Minibinder mutants against a Rhodocyclales phosphate-binding protein

The target was the substrate-binding protein of a phosphate ABC transporter from Rhodocyclales. The site comprised a helix rich in aromatic and basic residues, the largely hydrophobic loop after it, and a neighbouring patch around a tryptophan.

Target sequence: MRSALVALFALWCGYVSNAVAQGGFVIVGHPDAGFAQLSLEEAQQLYLGRRNTLPDGSLATLIDLPAGPQRDQFYLLLTGKNPGQIRAWWSRQVFSGRALPPLEARDTDEVRRWIGTHPKAIGYLPEDETTAGLRILLRLR

Starting design, an 80-residue helical minibinder: GEEELRELIELRDRLIDIFREKIKEQLGEDYAEFLDFYYGGNEDDDKLDSLLSDEAQRYFDMITETNTQIWEVEQEIAAQ

The two are predicted to dock like this:
């Protein structure tokens, strides 16, 4: 009796642990971009609207995922801010005329398509998503 | 086409004006003090989030959607 209960608990714990371990992201850009990587600080400044230029000096096109757990986790890993804080931050940028909000893709397929055809676009994908044909600019874990 | 782009830009500008008015209505005199904190480097995001009404949030979401549509139409025009 105890061996069967331990086995069921171990399977349940293993399942939960695997789900929690899948939280990383990559920031991606076009393979022909004029820069190879972003620093953590550069990525933070871009996605907080404090900076609007890529390392090569061109204007950045920022891409967001739709509202939801993936976007929330990306911003938490990148900036340490919760969804309300991010909303407030971008609202301030829009209100003051400093920036327009990031473009909102419908899903990760659209992120890949937009970046793959636009050299000045950057976006992010869960780390377990394919990035074939894109340049990985920064890994977040 | 170009007429659609013009209409979307006019809509976005109108939405931004409304968004600003909704925030100003809630903040009043506090808004001027908040902007001083913003330019002084104060990053009190929790205070700002508490000032965003559901209505201001809806206008912000519409601005995001309209700006995305503008970009998509711009890409379609450039591809022609």
């Amino acid at each position: 009796m105890r061996s069967a209960l331990v086995a069921l608990f171990a399977l349940w714990c293993g399942y939960v642990s695997n789900a929690v371990a899948q939280g990383g992201f990559v920031i991606v850009g076009h393979p022909d971009a004029g820069f190879a990587q972003l620093s953590l600080e550069e990525a933070q400044q871009l996605y907080l609207g404090r900076r609007n230029t890529l390392p090569d000096g061109s204007l950045a096109t920022l891409i967001d995922l739709p509202a939801g757990p993936q976007r929330d986790q990306f911003y938490l890993l990148l900036t340490g801010k919760n969804p309300g804080q991010i909303r407030a931050w971008w609202s301030r940028q829009v209100f003051s005329g400093r920036a327009l909000p990031p473009l909102e893709a419908r899903d990760t397929d659209e992120v890949r398509r937009w970046i793959g055809t636009h050299p000045k676009a950057i976006g992010y994908l869960p780390e377990d998503e394919t990035t074939a044909g894109l340049r990985i600019l920064l890994r977040l874990r | 086409g170009e007429e659609e782009l013009r209409e979307l830009i006019e809509l976005r500008d109108r939405l931004i004006d409304i968004f600003r008015e909704k925030i100003k209505e809630q903040l009043g005199e506090d808004y001027a003090e908040f902007l001083d904190f913003y330019y002084g480097g104060n990053e009190d995001d929790d205070k700002l989030d508490s000032l965003l009404s559901d209505e201001a949030q809806r206008y912000f979401d519409m601005i995001t959607e309209t700006n995305t549509q503008i970009w998509e139409v711009e890409q379609e025009i450039a591809a022609q």

Every gain, loss or lack of change described here, like every structure, was computed rather than measured. Each mutant was made from the best design at that point, called the parent, and compared with it. All mutations were in the binder.

(1) The first mutant combined Phe34Gln and Trp71Asp. Phe34, in helix 2, had no lasting contact with the target, while Trp71, in helix 4, lay against target Thr61, Leu103, Trp114 and His118. Predicted binding was greatly diminished, and the parent was kept. The mutant could not be placed reliably on the target. Exchanging a broad aromatic ring for a small charged group probably left that patch uncovered, although Phe34Gln may have contributed.

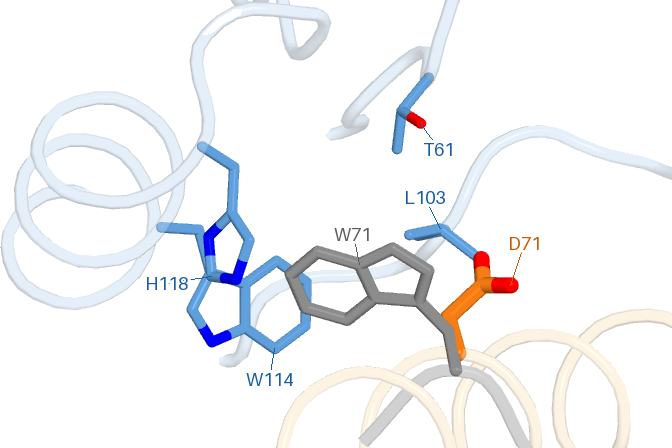
Trp71Asp is overlaid on the parent's pose near target Thr61, Leu103, Trp114 and His118, with the old side chain gray, the new one orange and target residues blue. Throughout, dashed lines are the polar contacts of just the one model drawn; the description keeps to bonds found in a majority of the models.

(2) Glu43Leu and Leu48Ser were made together. Glu43, in a loop, formed a salt bridge with target Arg50 and touched Trp89; Leu48, in helix 3, rested on target Ala88 and Arg92. Predicted binding stayed about level, and the parent was retained. Leu43 made no steady contact, Ser48 only grazed the old partners, and binder Asp49 lost its salt bridge to target Arg87. New packing elsewhere, including binder Leu35 on target Phe95, may have compensated.

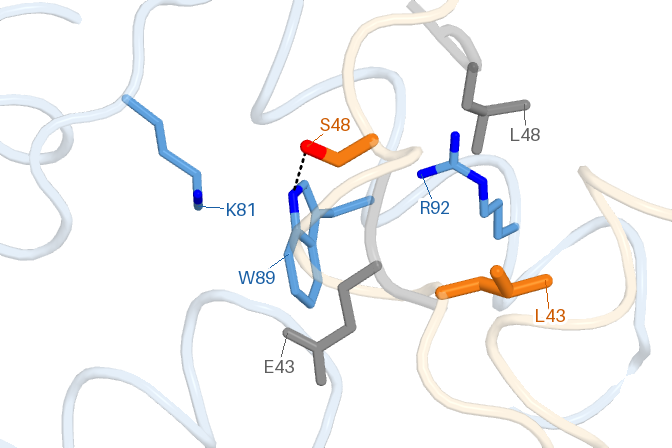
Leu48Ser and Glu43Leu are shown near target Lys81, Trp89 and Arg92, with the parent overlaid on the new pose.

(3) Leu51Phe changed a helix 3 residue with no regular target contact, and Phe60Leu replaced a helix 4 ring that met target Trp90, Ser91, Val94 and Pro101. In predicted binding, the mutant was probably indistinguishable from the parent, and it was not adopted. Leu60 still reached target Ser91 and Val94, while Phe51 found no partner. A smaller hydrophobic side chain apparently sufficed at position 60.

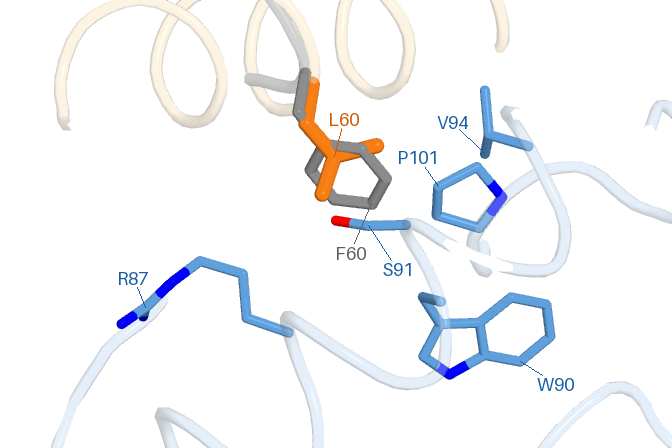
Phe60Leu is shown with target Arg87, Trp90, Ser91, Val94 and Pro101.

(4) Glu72Asp shortened a helix 4 residue that leaned on target Trp114, close to the like charge of target Glu110. It was predicted to make a far poorer binder than the parent and was dropped. No reliable bound arrangement emerged. Aspartate keeps the charge with one methylene fewer, so it may have held its carboxylate less comfortably beside these residues, but there were no contacts to confirm this.

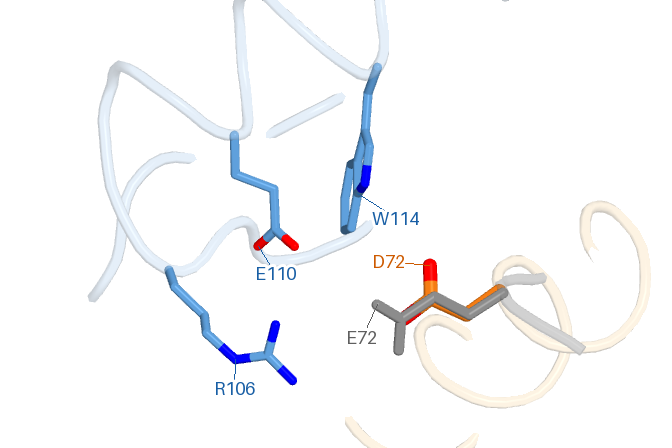
Glu72Asp is overlaid on the parent's pose beside target Arg106, Glu110 and Trp114.

(5) Phe60Val and Thr68Trp both lay in helix 4. Phe60 covered target Trp90, Ser91, Val94 and Pro101, while Thr68 hydrogen-bonded to the backbone of target Glu104 and touched Trp114. This form was predicted to grip the target far less tightly, so the parent stood. Its position on the target was uncertain. Tryptophan may have been too bulky and valine too short, but their effects were not separated.

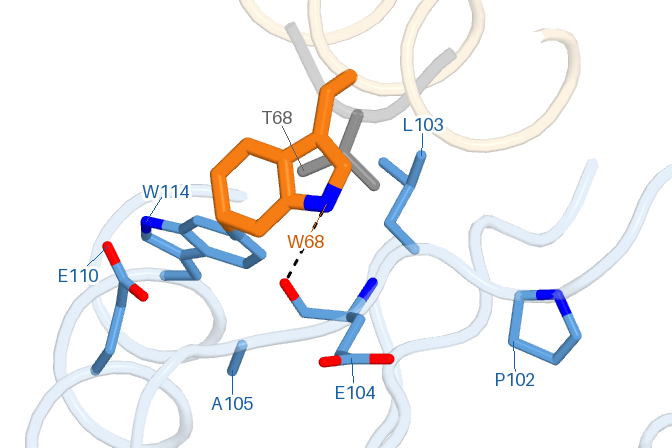
Thr68Trp is shown among target Pro102, Leu103, Glu104 and Trp114.

(6) Phe60Val was next paired with Thr64Trp, one turn along helix 4. Both original residues touched target Pro101. The computed effect on binding was a large reduction, and neither mutation was kept. Val60 reached only target Ser91, whereas Trp64 lay against target Trp90, Pro101 and Pro102 and hydrogen-bonded to the Pro102 backbone. These additions evidently did not offset what was lost. Val60 was a plausible cause here and in mutant 5, though it was never tested alone.

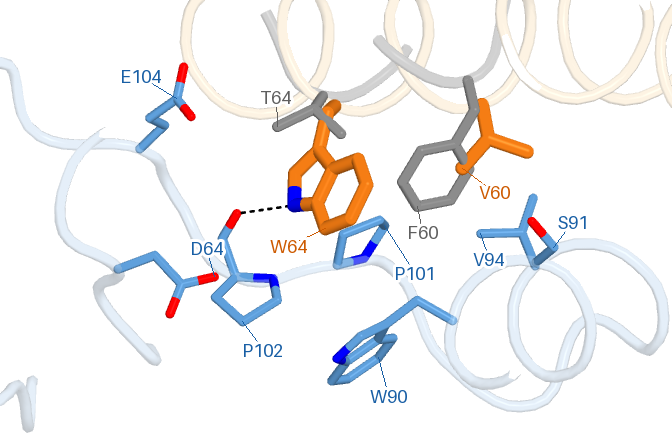
Thr64Trp and Phe60Val are shown with target Trp90, Ser91, Val94, Pro101 and Pro102.

(7) Arg20His altered a helix 1 residue that lay on target Phe95 and hydrogen-bonded to its backbone. Modelled binding was diminished, and the parent was kept. His20 preserved both interactions, so the local contacts did not explain the result. The salt bridge from binder Asp49 to target Arg87 disappeared, but mutant 2 had lost it too without a net penalty.

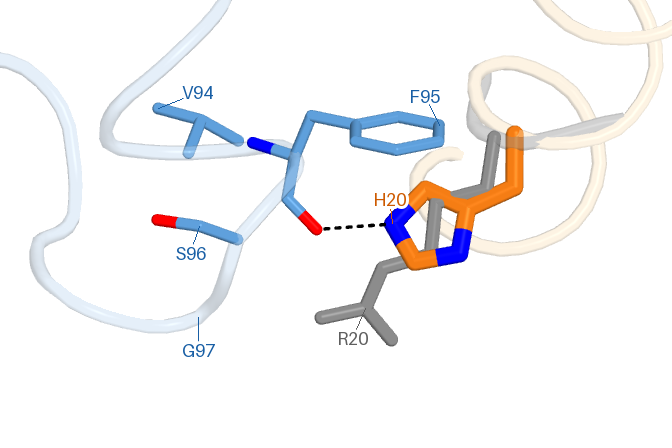
Arg20His is shown beside target Val94, Phe95, Ser96 and Gly97.

(8) Tyr38Val replaced a helix 2 ring that rested against target Arg92. Predicted binding rose, and this mutant became the parent. Val38 touched target Phe95 and Ser96 as well as Arg92. Binder Leu35 also met target Phe95, and the backbone of binder Phe37 hydrogen-bonded to target Arg92. The smaller side chain probably let helix 2 settle closer to the target helix.

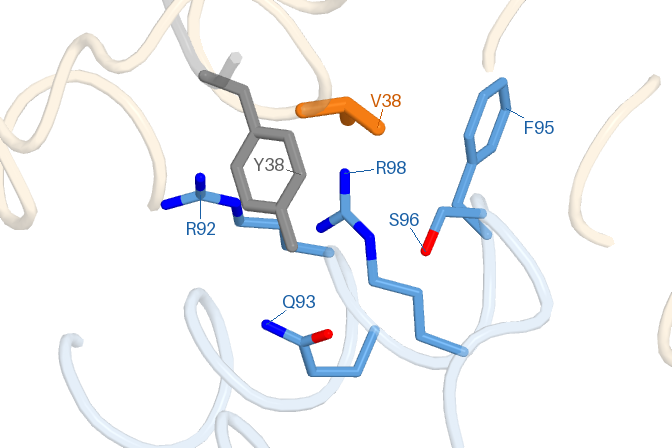
Tyr38Val is shown with target Arg92, Gln93, Phe95 and Ser96.

(9) Phe37Tyr was combined with Thr64Val. Phe37, in helix 2, made the backbone hydrogen bond to target Arg92, and Thr64 touched target Pro101. Computed binding was probably no different from the parent's, and the pair was set aside. Tyr37 only brushed target Arg92, while Val64 kept the proline contact. Valine resembles threonine in shape, which suggested that the hydroxyl at position 64 mattered little.

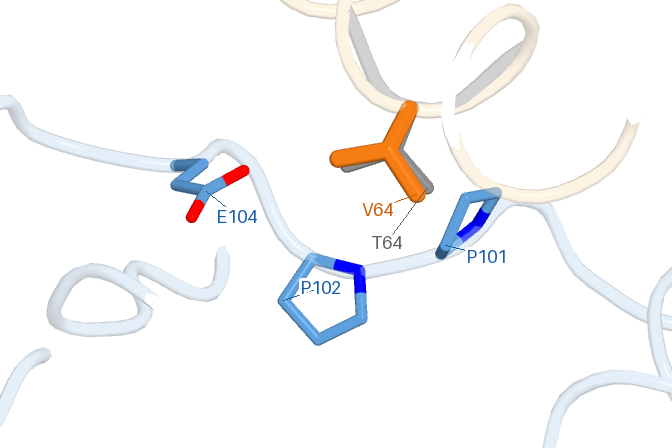
Thr64Val is shown beside target Pro101, Pro102 and Glu104.

(10) Gln57Phe and Phe60Leu were made in helix 4. Gln57 lay along target Arg87 and hydrogen-bonded to it, and Phe60 covered target Trp90, Ser91, Val94 and Pro101. The pair was predicted to give a better binder and was carried forward. Phe57 lay against target Arg87 without the hydrogen bond, and Leu60 kept all its partners but Pro101. Aromatic rings can stack favorably on arginine, and Phe60Leu had been part of neutral mutant 3, so Phe57 was a plausible contributor, though it was not isolated.

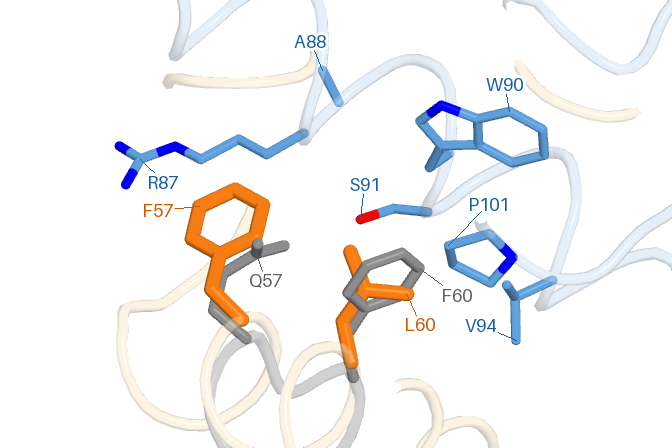
Phe60Leu and Gln57Phe are shown with target Arg87, Trp90, Ser91, Val94 and Pro101.

(11) Phe37Ile was paired with Phe57Tyr. In this parent, Phe37 only skimmed target Arg92, and Phe57 rested on target Arg87. The mutant was predicted to hold the target more tightly and became the parent. Ile37 remained marginal to the interface, while Tyr57 reached target Ala88 as well as Arg87. That wider contact may have helped, but so might a shift in helix 2, where binder Val38 no longer met target Phe95 or Ser96.

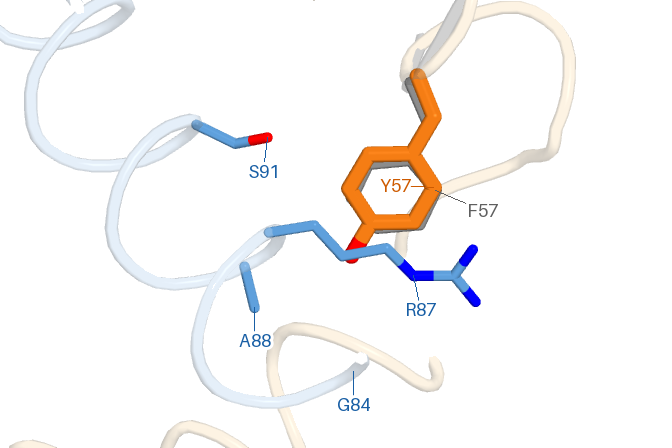
Phe57Tyr is shown with target Gly84, Arg87, Ala88 and Ser91.

(12) Asp45His and Ile63Arg came next. Asp45, in helix 3, formed a salt bridge with target Lys81 and touched Gln85; Ile63, in helix 4, lay at the fringe of target Val94 and Leu100. The predicted effect was a large reduction in binding, and the parent was retained. His45 touched target Gln85 and Trp89 but made no salt bridge, and Arg63 stayed peripheral. Removing an acid and adding a base probably suited this basic site poorly, though either could have dominated.

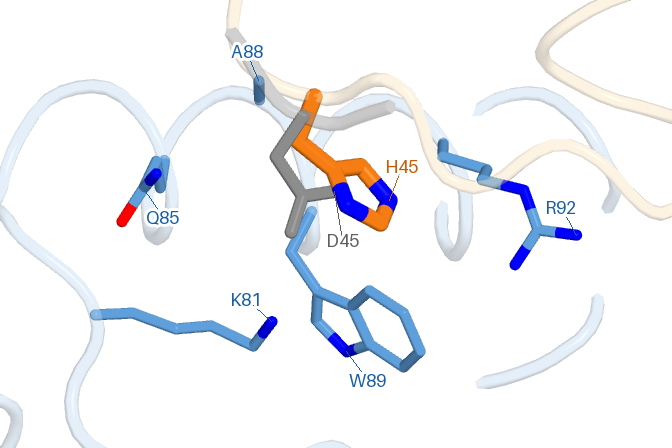
Asp45His is shown among target Lys81, Gln85, Trp89 and Arg92.

(13) Tyr31His changed a helix 2 residue lying on target Phe95, and Glu43Asp shortened the loop residue that engaged target Arg50 and Trp89. Computed binding was diminished, and neither was kept. His31 had no lasting contact, and Asp43 formed its salt bridge with target Arg92 instead. Since mutant 2 had tolerated losing the Glu43 contacts, reduced cover of target Phe95 seemed the likelier cause.

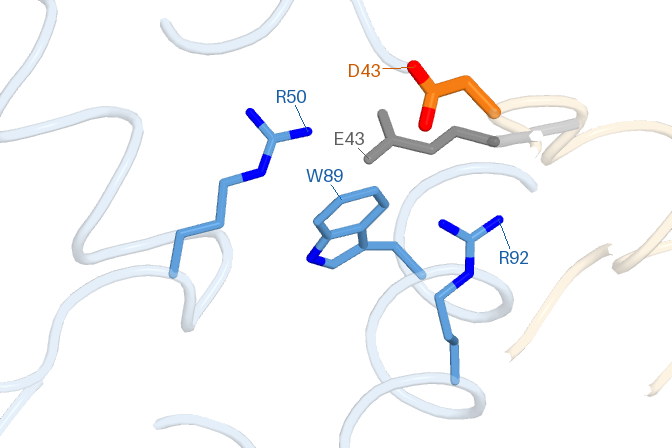
Glu43Asp is shown with target Arg50, Trp89 and Arg92.

(14) Leu35Glu and Tyr39Phe both lay in helix 2, where Leu35 touched target Phe95 and Tyr39 touched target Phe95 and Ser96. Predicted binding dropped, leaving the parent in place. Phe39 kept both contacts, but Glu35 no longer engaged the target. A carboxylate is a poor neighbour for a phenyl ring, so Leu35Glu was the more likely cause, although the missing tyrosine hydroxyl could also have mattered.

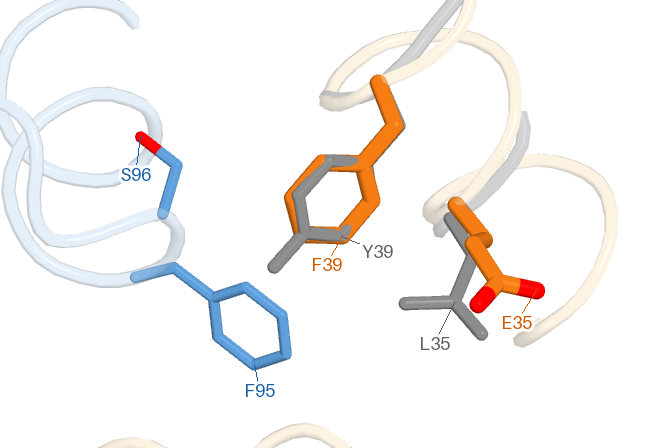
Tyr39Phe and Leu35Glu are shown beside target Phe95 and Ser96.

(15) Thr68Asn and Ile70Val were made in helix 4. Thr68 hydrogen-bonded to the target Glu104 backbone and touched Trp114, while Ile70 had no regular target partner. Modelled affinity was probably indistinguishable from the parent's, and the mutant was not adopted. Asn68 kept the hydrogen bond and leaned on target Leu103, and Val70 stayed out of contact. Another small polar residue could apparently do the threonine's job.

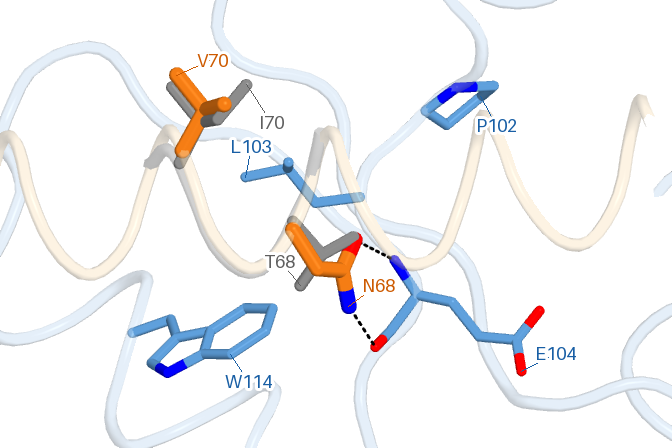
Thr68Asn and Ile70Val are shown with target Pro102, Leu103, Glu104 and Trp114.

(16) Arg12Met replaced a helix 1 residue resting on target Leu100, and Leu35Ile altered a neighbour of target Phe95. The pair was predicted to leave binding essentially unchanged, so the parent stayed. Met12 made only slight contact with target Leu100, which binder Asn67 now reached, and Ile35 still met target Phe95. Taken with mutant 14, this suggested that hydrophobic character mattered more than exact shape at position 35.

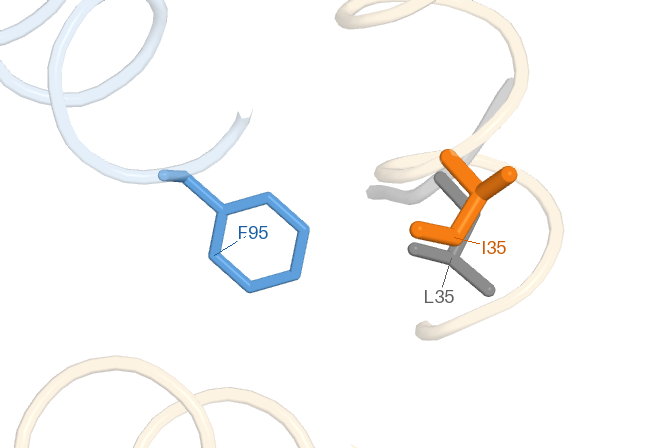
Leu35Ile is shown against target Phe95.

(17) Arg20Pro was combined with Thr68Met. Arg20 and Thr68 hydrogen-bonded to the target backbone at Phe95 and Glu104, and lay against target Phe95 and Trp114, respectively. This form was predicted to grip less tightly and was not kept. Pro20 and Met68 retained the packing but lost both hydrogen bonds. That loss may have contributed, and proline may also have distorted helix 1.

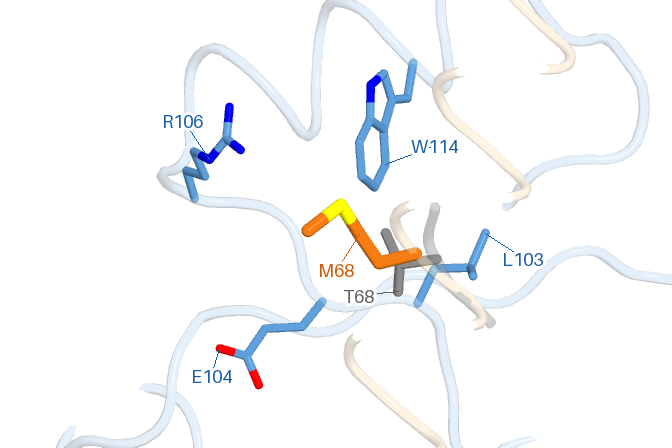
Thr68Met is shown with target Leu103, Glu104, Arg106 and Trp114.

The best design overall was mutant 11, which differed from the start by Phe37Ile, Tyr38Val, Gln57Tyr and Phe60Leu. It was predicted to bind far better than the starting design, and its interface was modelled with confidence.

Final sequence: GEEELRELIELRDRLIDIFREKIKEQLGEDYAEFLDIVYGGNEDDDKLDSLLSDEAYRYLDMITETNTQIWEVEQEIAAQ

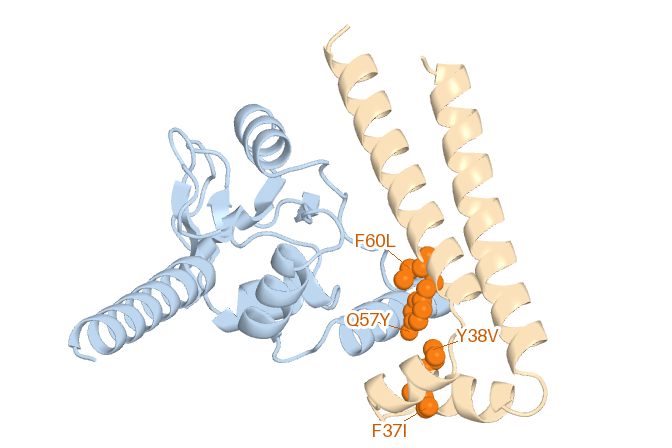
The final complex is shown with the target pale blue, the binder pale orange and the side chains that differ from the start as orange spheres.

Overall, the predictions favored a binder that surrounded target Phe95 with hydrophobic and aromatic side chains, here Phe19, Ile23, Tyr31, Phe34, Leu35 and Tyr39. Nearby, they preferred arginine at binder position 20 and compact valine over tyrosine at 38. Along helix 4, the favored designs had an aromatic ring at 57 against target Arg87, leucine or phenylalanine at 60 against target Ser91 and Val94, and a small polar residue at 68 bonding to the target Glu104 backbone. They also kept binder Trp71 and Glu72 against target Trp114, and binder Asp45 paired with target Lys81.

The predictions disfavored aspartate at binder position 72 and histidine at 20, each tested alone. Less certainly, because the evidence came from paired mutations, they argued against polar replacements at 31, 35 or 71, valine at 60 together with tryptophan at 64 or 68, proline at 20 with methionine at 68, and a shift toward positive charge at 45 and 63.